User: The target is a bacterial CREG-like beta-barrel domain-containing protein, possibly just one domain of it, and the binder is a 63-residue minibinder.

Target: MKVDYSEVRRLLRLGAPGALGTHSASVEGYPFVSNVPYVLDGCCRPLFLLSGLAEHTRNLLADPRASLLVLEGEGGRLDQGRVTLLGRVLPATLDEAAQARYLRYQPQAADYLALGDFRFFRMEPARARFIGGFGRMGWVDACPPPAQLDSRTEARLLDALGTLAPAGVSVLGLDFEGLDVRICGVSRRLGPLPSAQDAEGLFALAADCLRRAAAQPPDSGVMAA

Starting binder: DTDISNMSILELIDYARGFNDPQYEYLSEIAYDAMDDGAPDDRIKEWLRKFLEVLREKRRARQ

Modelled complex:
Amino acid sequence: MKVDYSEVRRLLRLGAPGALGTHSASVEGYPFVSNVPYVLDGCCRPLFLLSGLAEHTRNLLADPRASLLVLEGEGGRLDQGRVTLLGRVLPATLDEAAQARYLRYQPQAADYLALGDFRFFRMEPARARFIGGFGRMGWVDACPPPAQLDSRTEARLLDALGTLAPAGVSVLGLDFEGLDVRICGVSRRLGPLPSAQDAEGLFALAADCLRRAAAQPPDSGVMAA
Amino acid sequence: DTDISNMSILELIDYARGFNDPQYEYLSEIAYDAMDDGAPDDRIKEWLRKFLEVLREKRRARQ
């Protein structure tokens, strides 16, 4: 049974934080595992904002080979989907739009940036071990999404989409596969979106998707506690 | 404001806890890890003072 990398991208978009595996610089031969938040860039590569004091940061600077485990749901259940992503995690420079994008997904990261010793790192994925519910599993080589939206164009479209969003809904991110929103503090991914040829077509599809989501009964709110 | 310039690492961590900030557990863990790894005390203290400045700014913004 062949797994397509689009399944990996879907699962990565559902989960945060992840378990980051690094090579221990202080205890030779041992892996080190830490729980880290991440945000995907426009090519679905995980971005991390890491302190220079953290052990995983020192490990990555010594050996950038890493793994990221992302679980569907709360974790701890073997019948839920998961992915192990393998790649190199290296320092990254984000332009203003990319950094603003990161902060839309993780507003608390403004505190980290104010501390002054946090730096962005990016995982360049090489391979993934995917385990989907219902018996789907396999190794798959990483590949970028077929169409990508740059962060400045995304921000423009999100500004326009925000004017259409109902009260209590904010838009976080948009790509050719879906729309990320926050509804009363809870992040959700809307989609998948139909194929679009360009940003104008993508906006129209995302607006329709947002409109449909706003018309649904607040079913998940019944289970909130 | 309390003068934090002469506090120890543990005193700074303790003082930060009193802000009840949701970032406290994650950021204090970084300081504890740095202590265990033998980072210079002055580097950890300077880092914690910056953390406290962030917390104070957030508290002022809510008033």

What is the site like?

Advisor: The target offers hydrophobic side chains at L53, Y112, L115 and F118, along with charged ones at E55, R58, D111 and D117. The binder meets them mainly with its second and third helices. Every structure, gain, loss and neutral result here is a computational estimate, not a measurement. Each variant is compared with the parent, meaning the best design so far.

User: What happens with Y to I at binder position 26, I to R at 30 and K to I at 50?

Advisor: Predicted binding is much weaker. In the parent, binder Y26 rests on target Y112, I30 on target S51 and L53, and K50 on target L115. The variant cannot be placed reliably. Putting a charge beside L53 may be costly, but the three effects cannot be separated.

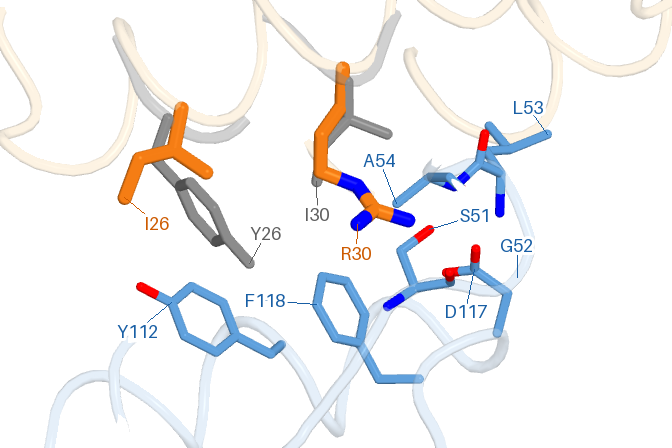
I to R at 30 and Y to I at 26, overlaid on the parent's pose near target L53 and Y112, with old side chains gray, new ones orange and target residues blue. Dashes in these pictures mark polar contacts in a single prediction; the discussion ignores those that don't recur across predictions.

User: And E to V at position 25 with R to Y at 43?

Advisor: This is a better predicted binder and becomes the parent. Position 25 makes no lasting target contact either way. On helix 3, Y43 lies against target L53 as arginine does, and its ring may suit that leucine better. Binder D33 also gains contacts with target A54 and E55, including a hydrogen bond to the E55 backbone. Neither edit can take sole credit.

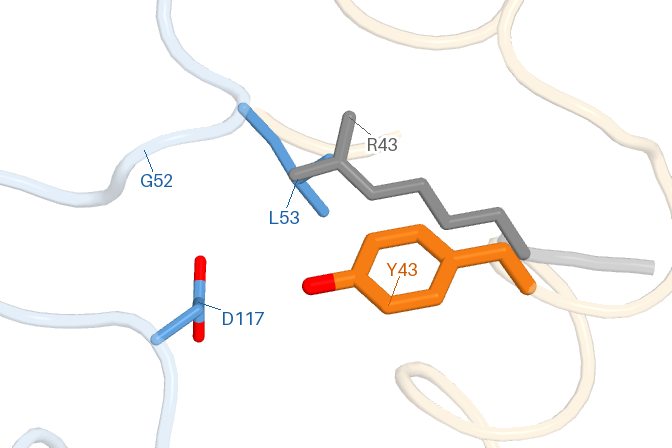
R to Y at position 43, near target G52, L53 and D117.

User: What about Y to F at position 26 and W to M at 47?

Advisor: The pair gives a far poorer predicted binder, with no dependable placement. The parent's Y26 touches target P37 and Y112, while its W47 meets target L53, L115 and D117 and hydrogen-bonds to D117. The edits remove a hydroxyl and a broad ring carrying a hydrogen-bond donor, and either loss could matter.

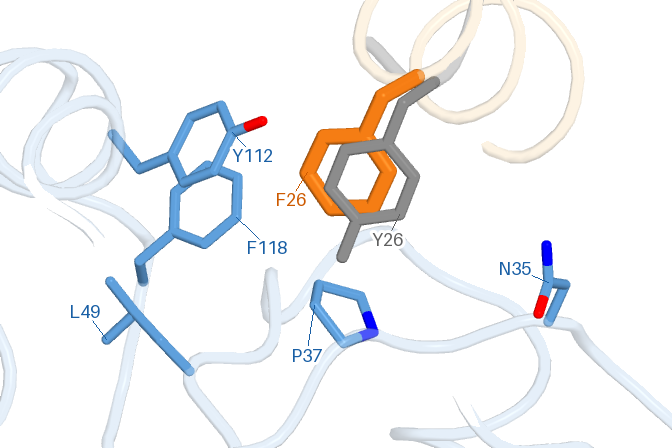
Y to F at position 26, near target P37, Y112 and F118.

User: How does L to V at position 52 fare?

Advisor: Predicted binding is about the same, so the parent stays. Neither side chain at this helix 3 position keeps contact with the target, which probably explains why shortening it matters little.

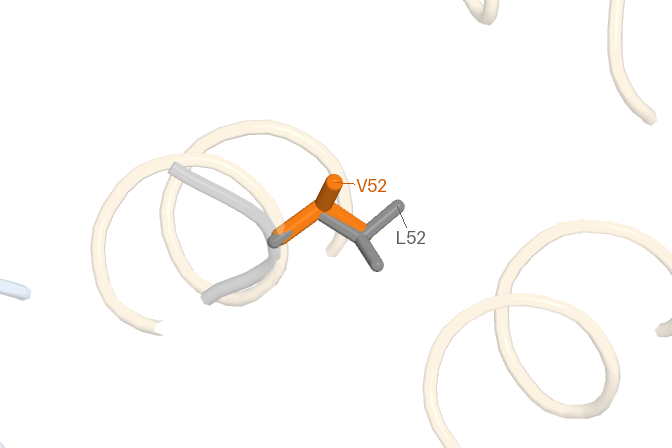
L to V at position 52, with no target residue close enough to draw.

User: And Y to A at position 26?

Advisor: The variant is a poorer predicted binder. Tyrosine reaches from helix 2 to target P37 and Y112, whereas alanine holds neither contact. This single edit suggests that the ring provides useful packing against the target's proline and tyrosine rings.

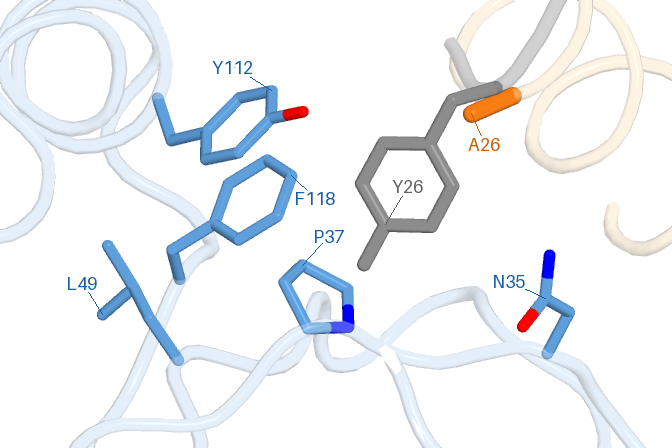
Y to A at position 26, near target P37 and Y112.

User: What comes of I to W at position 30, W to Y at 47 and V to Y at 54?

Advisor: Much weaker predicted binding. The parent fits I30 against target S51, L53 and F118, W47 against target L53, L115 and D117, and V54 against target D111. No trustworthy complex emerges for the variant. Crowding at 30 or 54 is plausible, as is a disturbed hydrogen bond at 47.

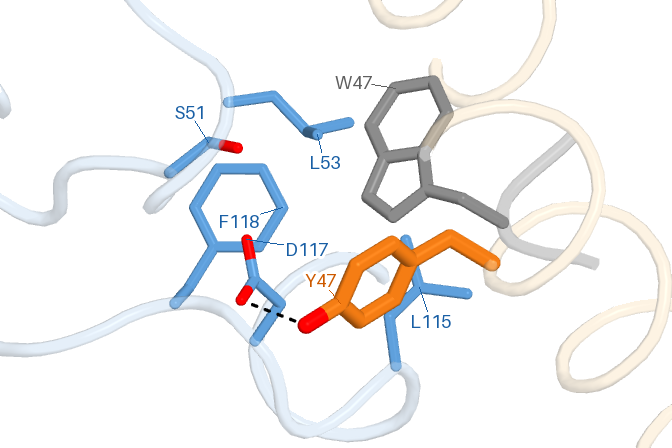
W to Y at position 47, near target L53, L115 and D117.

User: What does W to F at position 47 do?

Advisor: It makes a poorer predicted binder. Phenylalanine still touches target L53, L115 and D117, but lacks the ring NH that bonds to D117. That bond, perhaps together with tryptophan's larger surface, seems to be worth keeping.

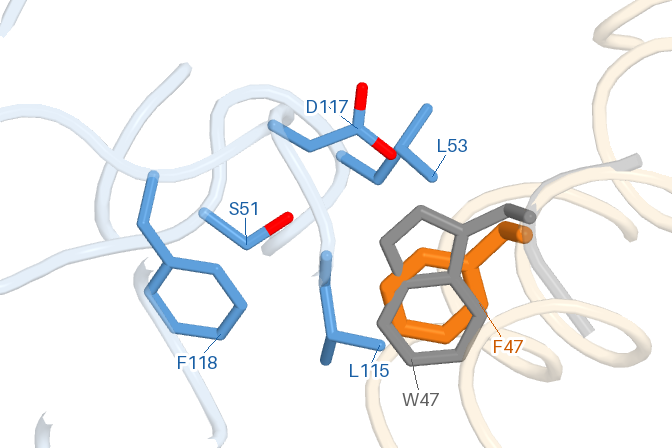
W to F at position 47, near target L53, L115 and D117.

User: And D to N at position 37?

Advisor: Predicted binding is stronger, and N37 is carried forward. Binder D37 forms a salt bridge with target R58. Asparagine gives that up, but stays against R58 and adds a hydrogen bond to target E55. With opposite target charges so close together, a neutral amide probably fits better than an acid that attracts one and repels the other.

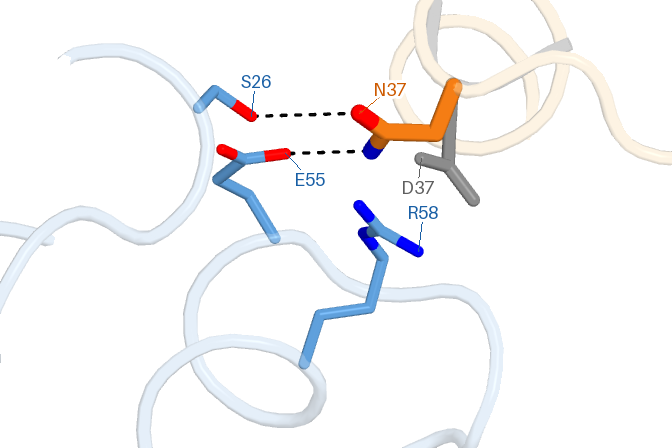
D to N at position 37, near target S26, E55 and R58.

User: How about L to W at position 27 with D to F at 33?

Advisor: This is a much poorer predicted binder, and its position on the target is uncertain. In the parent, L27 sits among target Y112, L115 and F118, and D33 bonds to the backbone of target E55 despite their like charges. Tryptophan may be too bulky, and phenylalanine's side chain cannot make that bond, but neither edit is isolated.

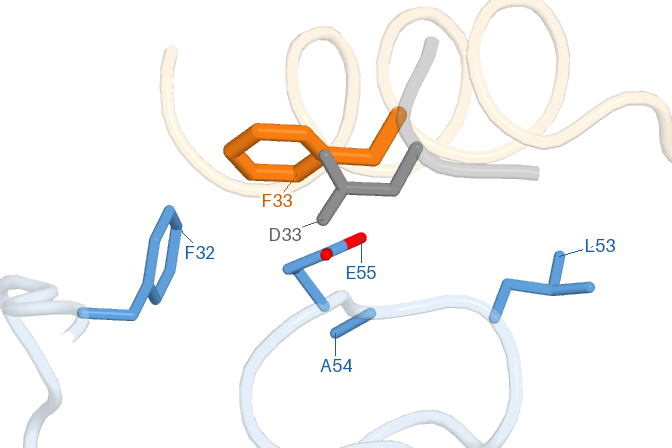
D to F at position 33, near target A54 and E55.

User: What about Q to M at position 23, Y to V at 43 and F to W at 51?

Advisor: Predicted binding is essentially unchanged, and the parent is kept. M23 still touches target Y112 but loses glutamine's hydrogen bond to it and the contact with target Q108. V43 no longer holds target L53, position 51 only grazes target L115 either way, and binder L27 loses L115. The contacts do not explain why these losses cost so little.

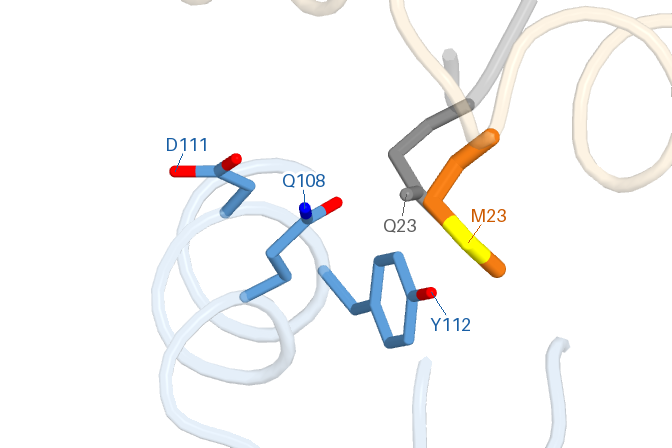
Q to M at position 23, near target Q108 and Y112.

User: And L to V at position 52, on the parent carrying N37?

Advisor: It is a comparable predicted binder, so L52 remains. Again, neither leucine nor valine engages the target steadily.

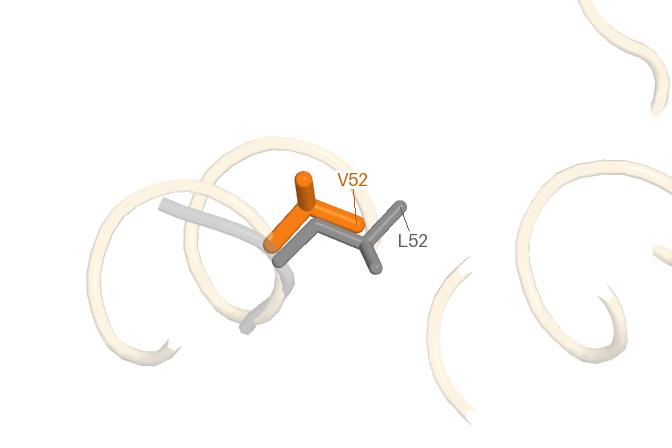
L to V at position 52, with no target residue near enough to show.

User: What happens with L to I at position 27?

Advisor: The result is a better predicted binder and the new parent. Leucine touches target Y112, L115 and F118, while isoleucine keeps only Y112, so the contacts do not account for the gain. Isoleucine branches closer to the backbone and might change how helix 2 settles, though that is conjecture.

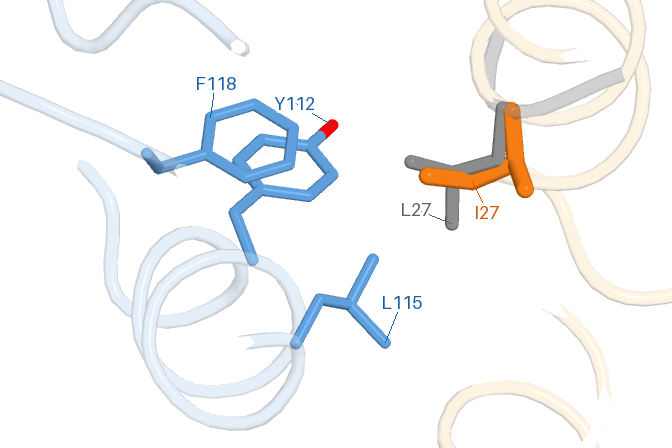
L to I at position 27, near target Y112, L115 and F118.

User: And I to Y at position 30 with N to E at 37?

Advisor: Predicted binding is far weaker, with no reliable arrangement for the complex. The parent's I30 nestles among target S51, L53, A54 and F118, where tyrosine may not fit. Its N37 hydrogen-bonds to target E55, which glutamate could repel. Either edit or both may be responsible.

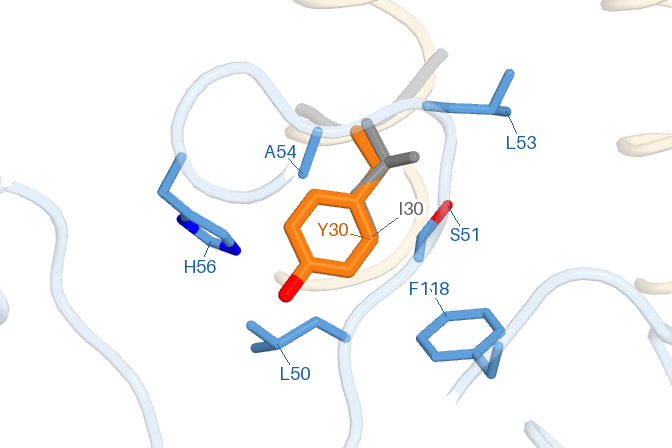
I to Y at position 30, near target S51, L53, A54 and F118.

User: What about Q to T at position 23, A to G at 34 and E to D at 46?

Advisor: Together they give stronger predicted binding, and all three pass into the parent. T23 keeps contact with target Y112 but lacks glutamine's hydrogen bond there and its contact with target Q108. G34 only brushes target L53, on which alanine rests, and position 46 has no steady target contact before or after. These thinner contacts leave the improvement unexplained.

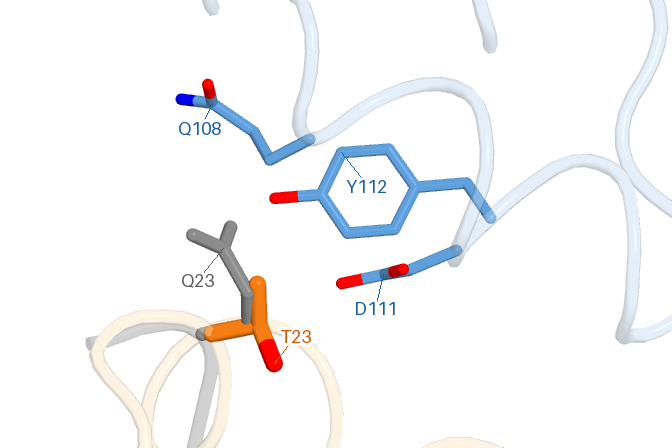
Q to T at position 23, near target Q108, D111 and Y112.

User: How does Y to I at position 26 fare on its own?

Advisor: It is a poorer predicted binder. Both side chains touch target Y112, so merely reaching that residue seems insufficient. As alanine also falls short, the likely preference is for tyrosine's broad aromatic face, though its hydroxyl may contribute.

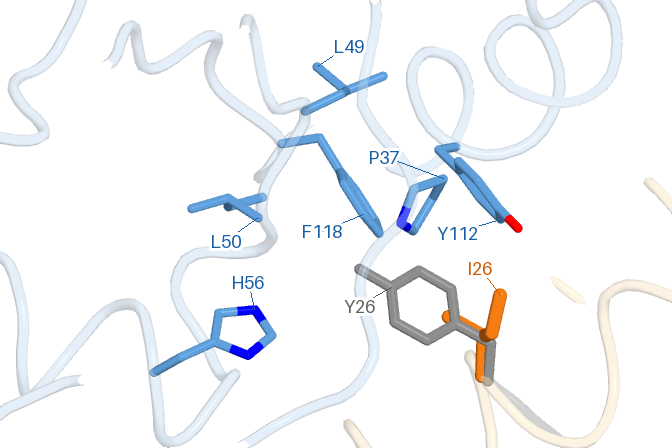
Y to I at position 26, near target P37, Y112 and F118.

User: And D to G at position 33, Y to R at 43 and F to G at 51?

Advisor: Predicted binding becomes much weaker, and no credible placement appears. In the parent, D33 bonds to the backbone of target E55, Y43 lies on target L53, and F51 skims target L115. Glycine removes the bonding side chain at 33, and a new glycine in each of two helices could loosen the fold. The share due to each edit is unknown.

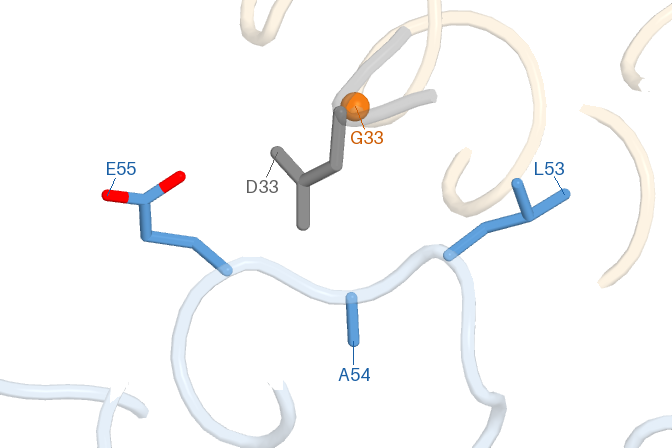
D to G at position 33, near target L53, A54 and E55.

User: What about I to K at position 27 with F to I at 51?

Advisor: That variant is a far poorer predicted binder. K27 still touches target Y112, I51 now presses on target L115, and binder T23 gains a hydrogen bond to Y112. However, binder I30 loses target A54, and binder K58 loses its packing against target D111. A charge beside the hydrophobic patch may be costly, or removing the ring at 51 may disturb the binder's own packing.

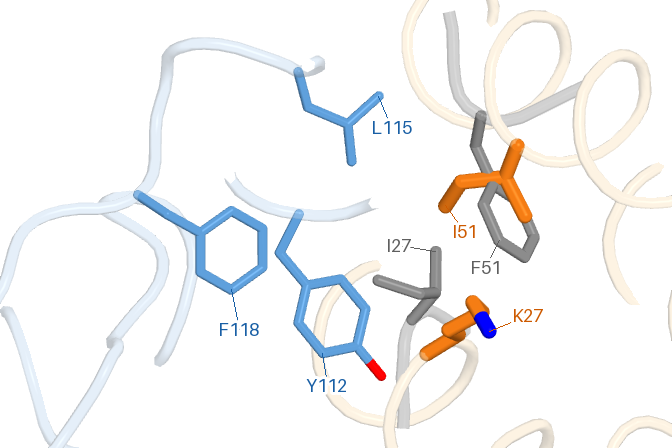
I to K at position 27 and F to I at 51, near target Y112, L115 and F118.

User: Which design is best overall?

Advisor: The best carries V25, Y43, N37, I27, T23, G34 and D46. It is a far better predicted binder than the start, and its interface is modelled with confidence.

Final binder: DTDISNMSILELIDYARGFNDPTYVYISEIAYDGMDNGAPDDYIKDWLRKFLEVLREKRRARQ

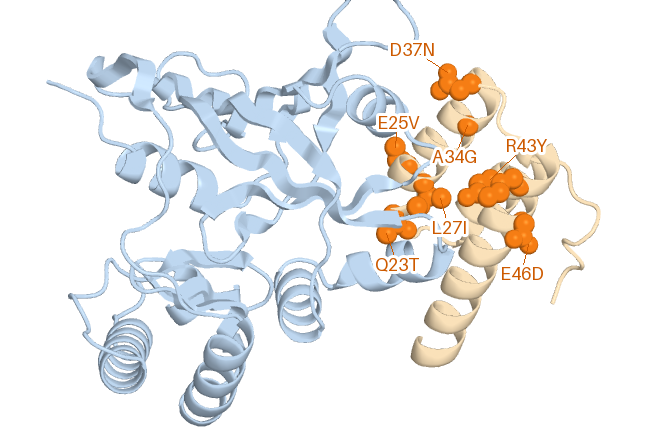
The final complex, with the target pale blue, the binder pale orange and side chains that differ from the start as orange spheres.

User: What does this target want from a binder?

Advisor: The predictions favor a hydrophobic center with polar edges. Single edits support tyrosine at binder position 26 and isoleucine at 27, both against target Y112. They also support tryptophan at 47, covering target L53 and L115 while bonding to D117, and neutral asparagine at 37, which in the final model bonds to target S26, E55 and R58.

The evidence is less direct for I30 beside target L53 and F118, D33 at the backbone of target E55, Y43 on target L53, K50 on target L115 and V54 on target D111, since these change only in combination. The salt bridge from binder K58 to target D111 is modelled but untested by any edit.

The predictions disfavor alanine or isoleucine at 26, phenylalanine at 47 and an acid at 37. More tentatively, they argue against large rings or positive charges at 27 and 30, and against glycines at 33 and 51 together.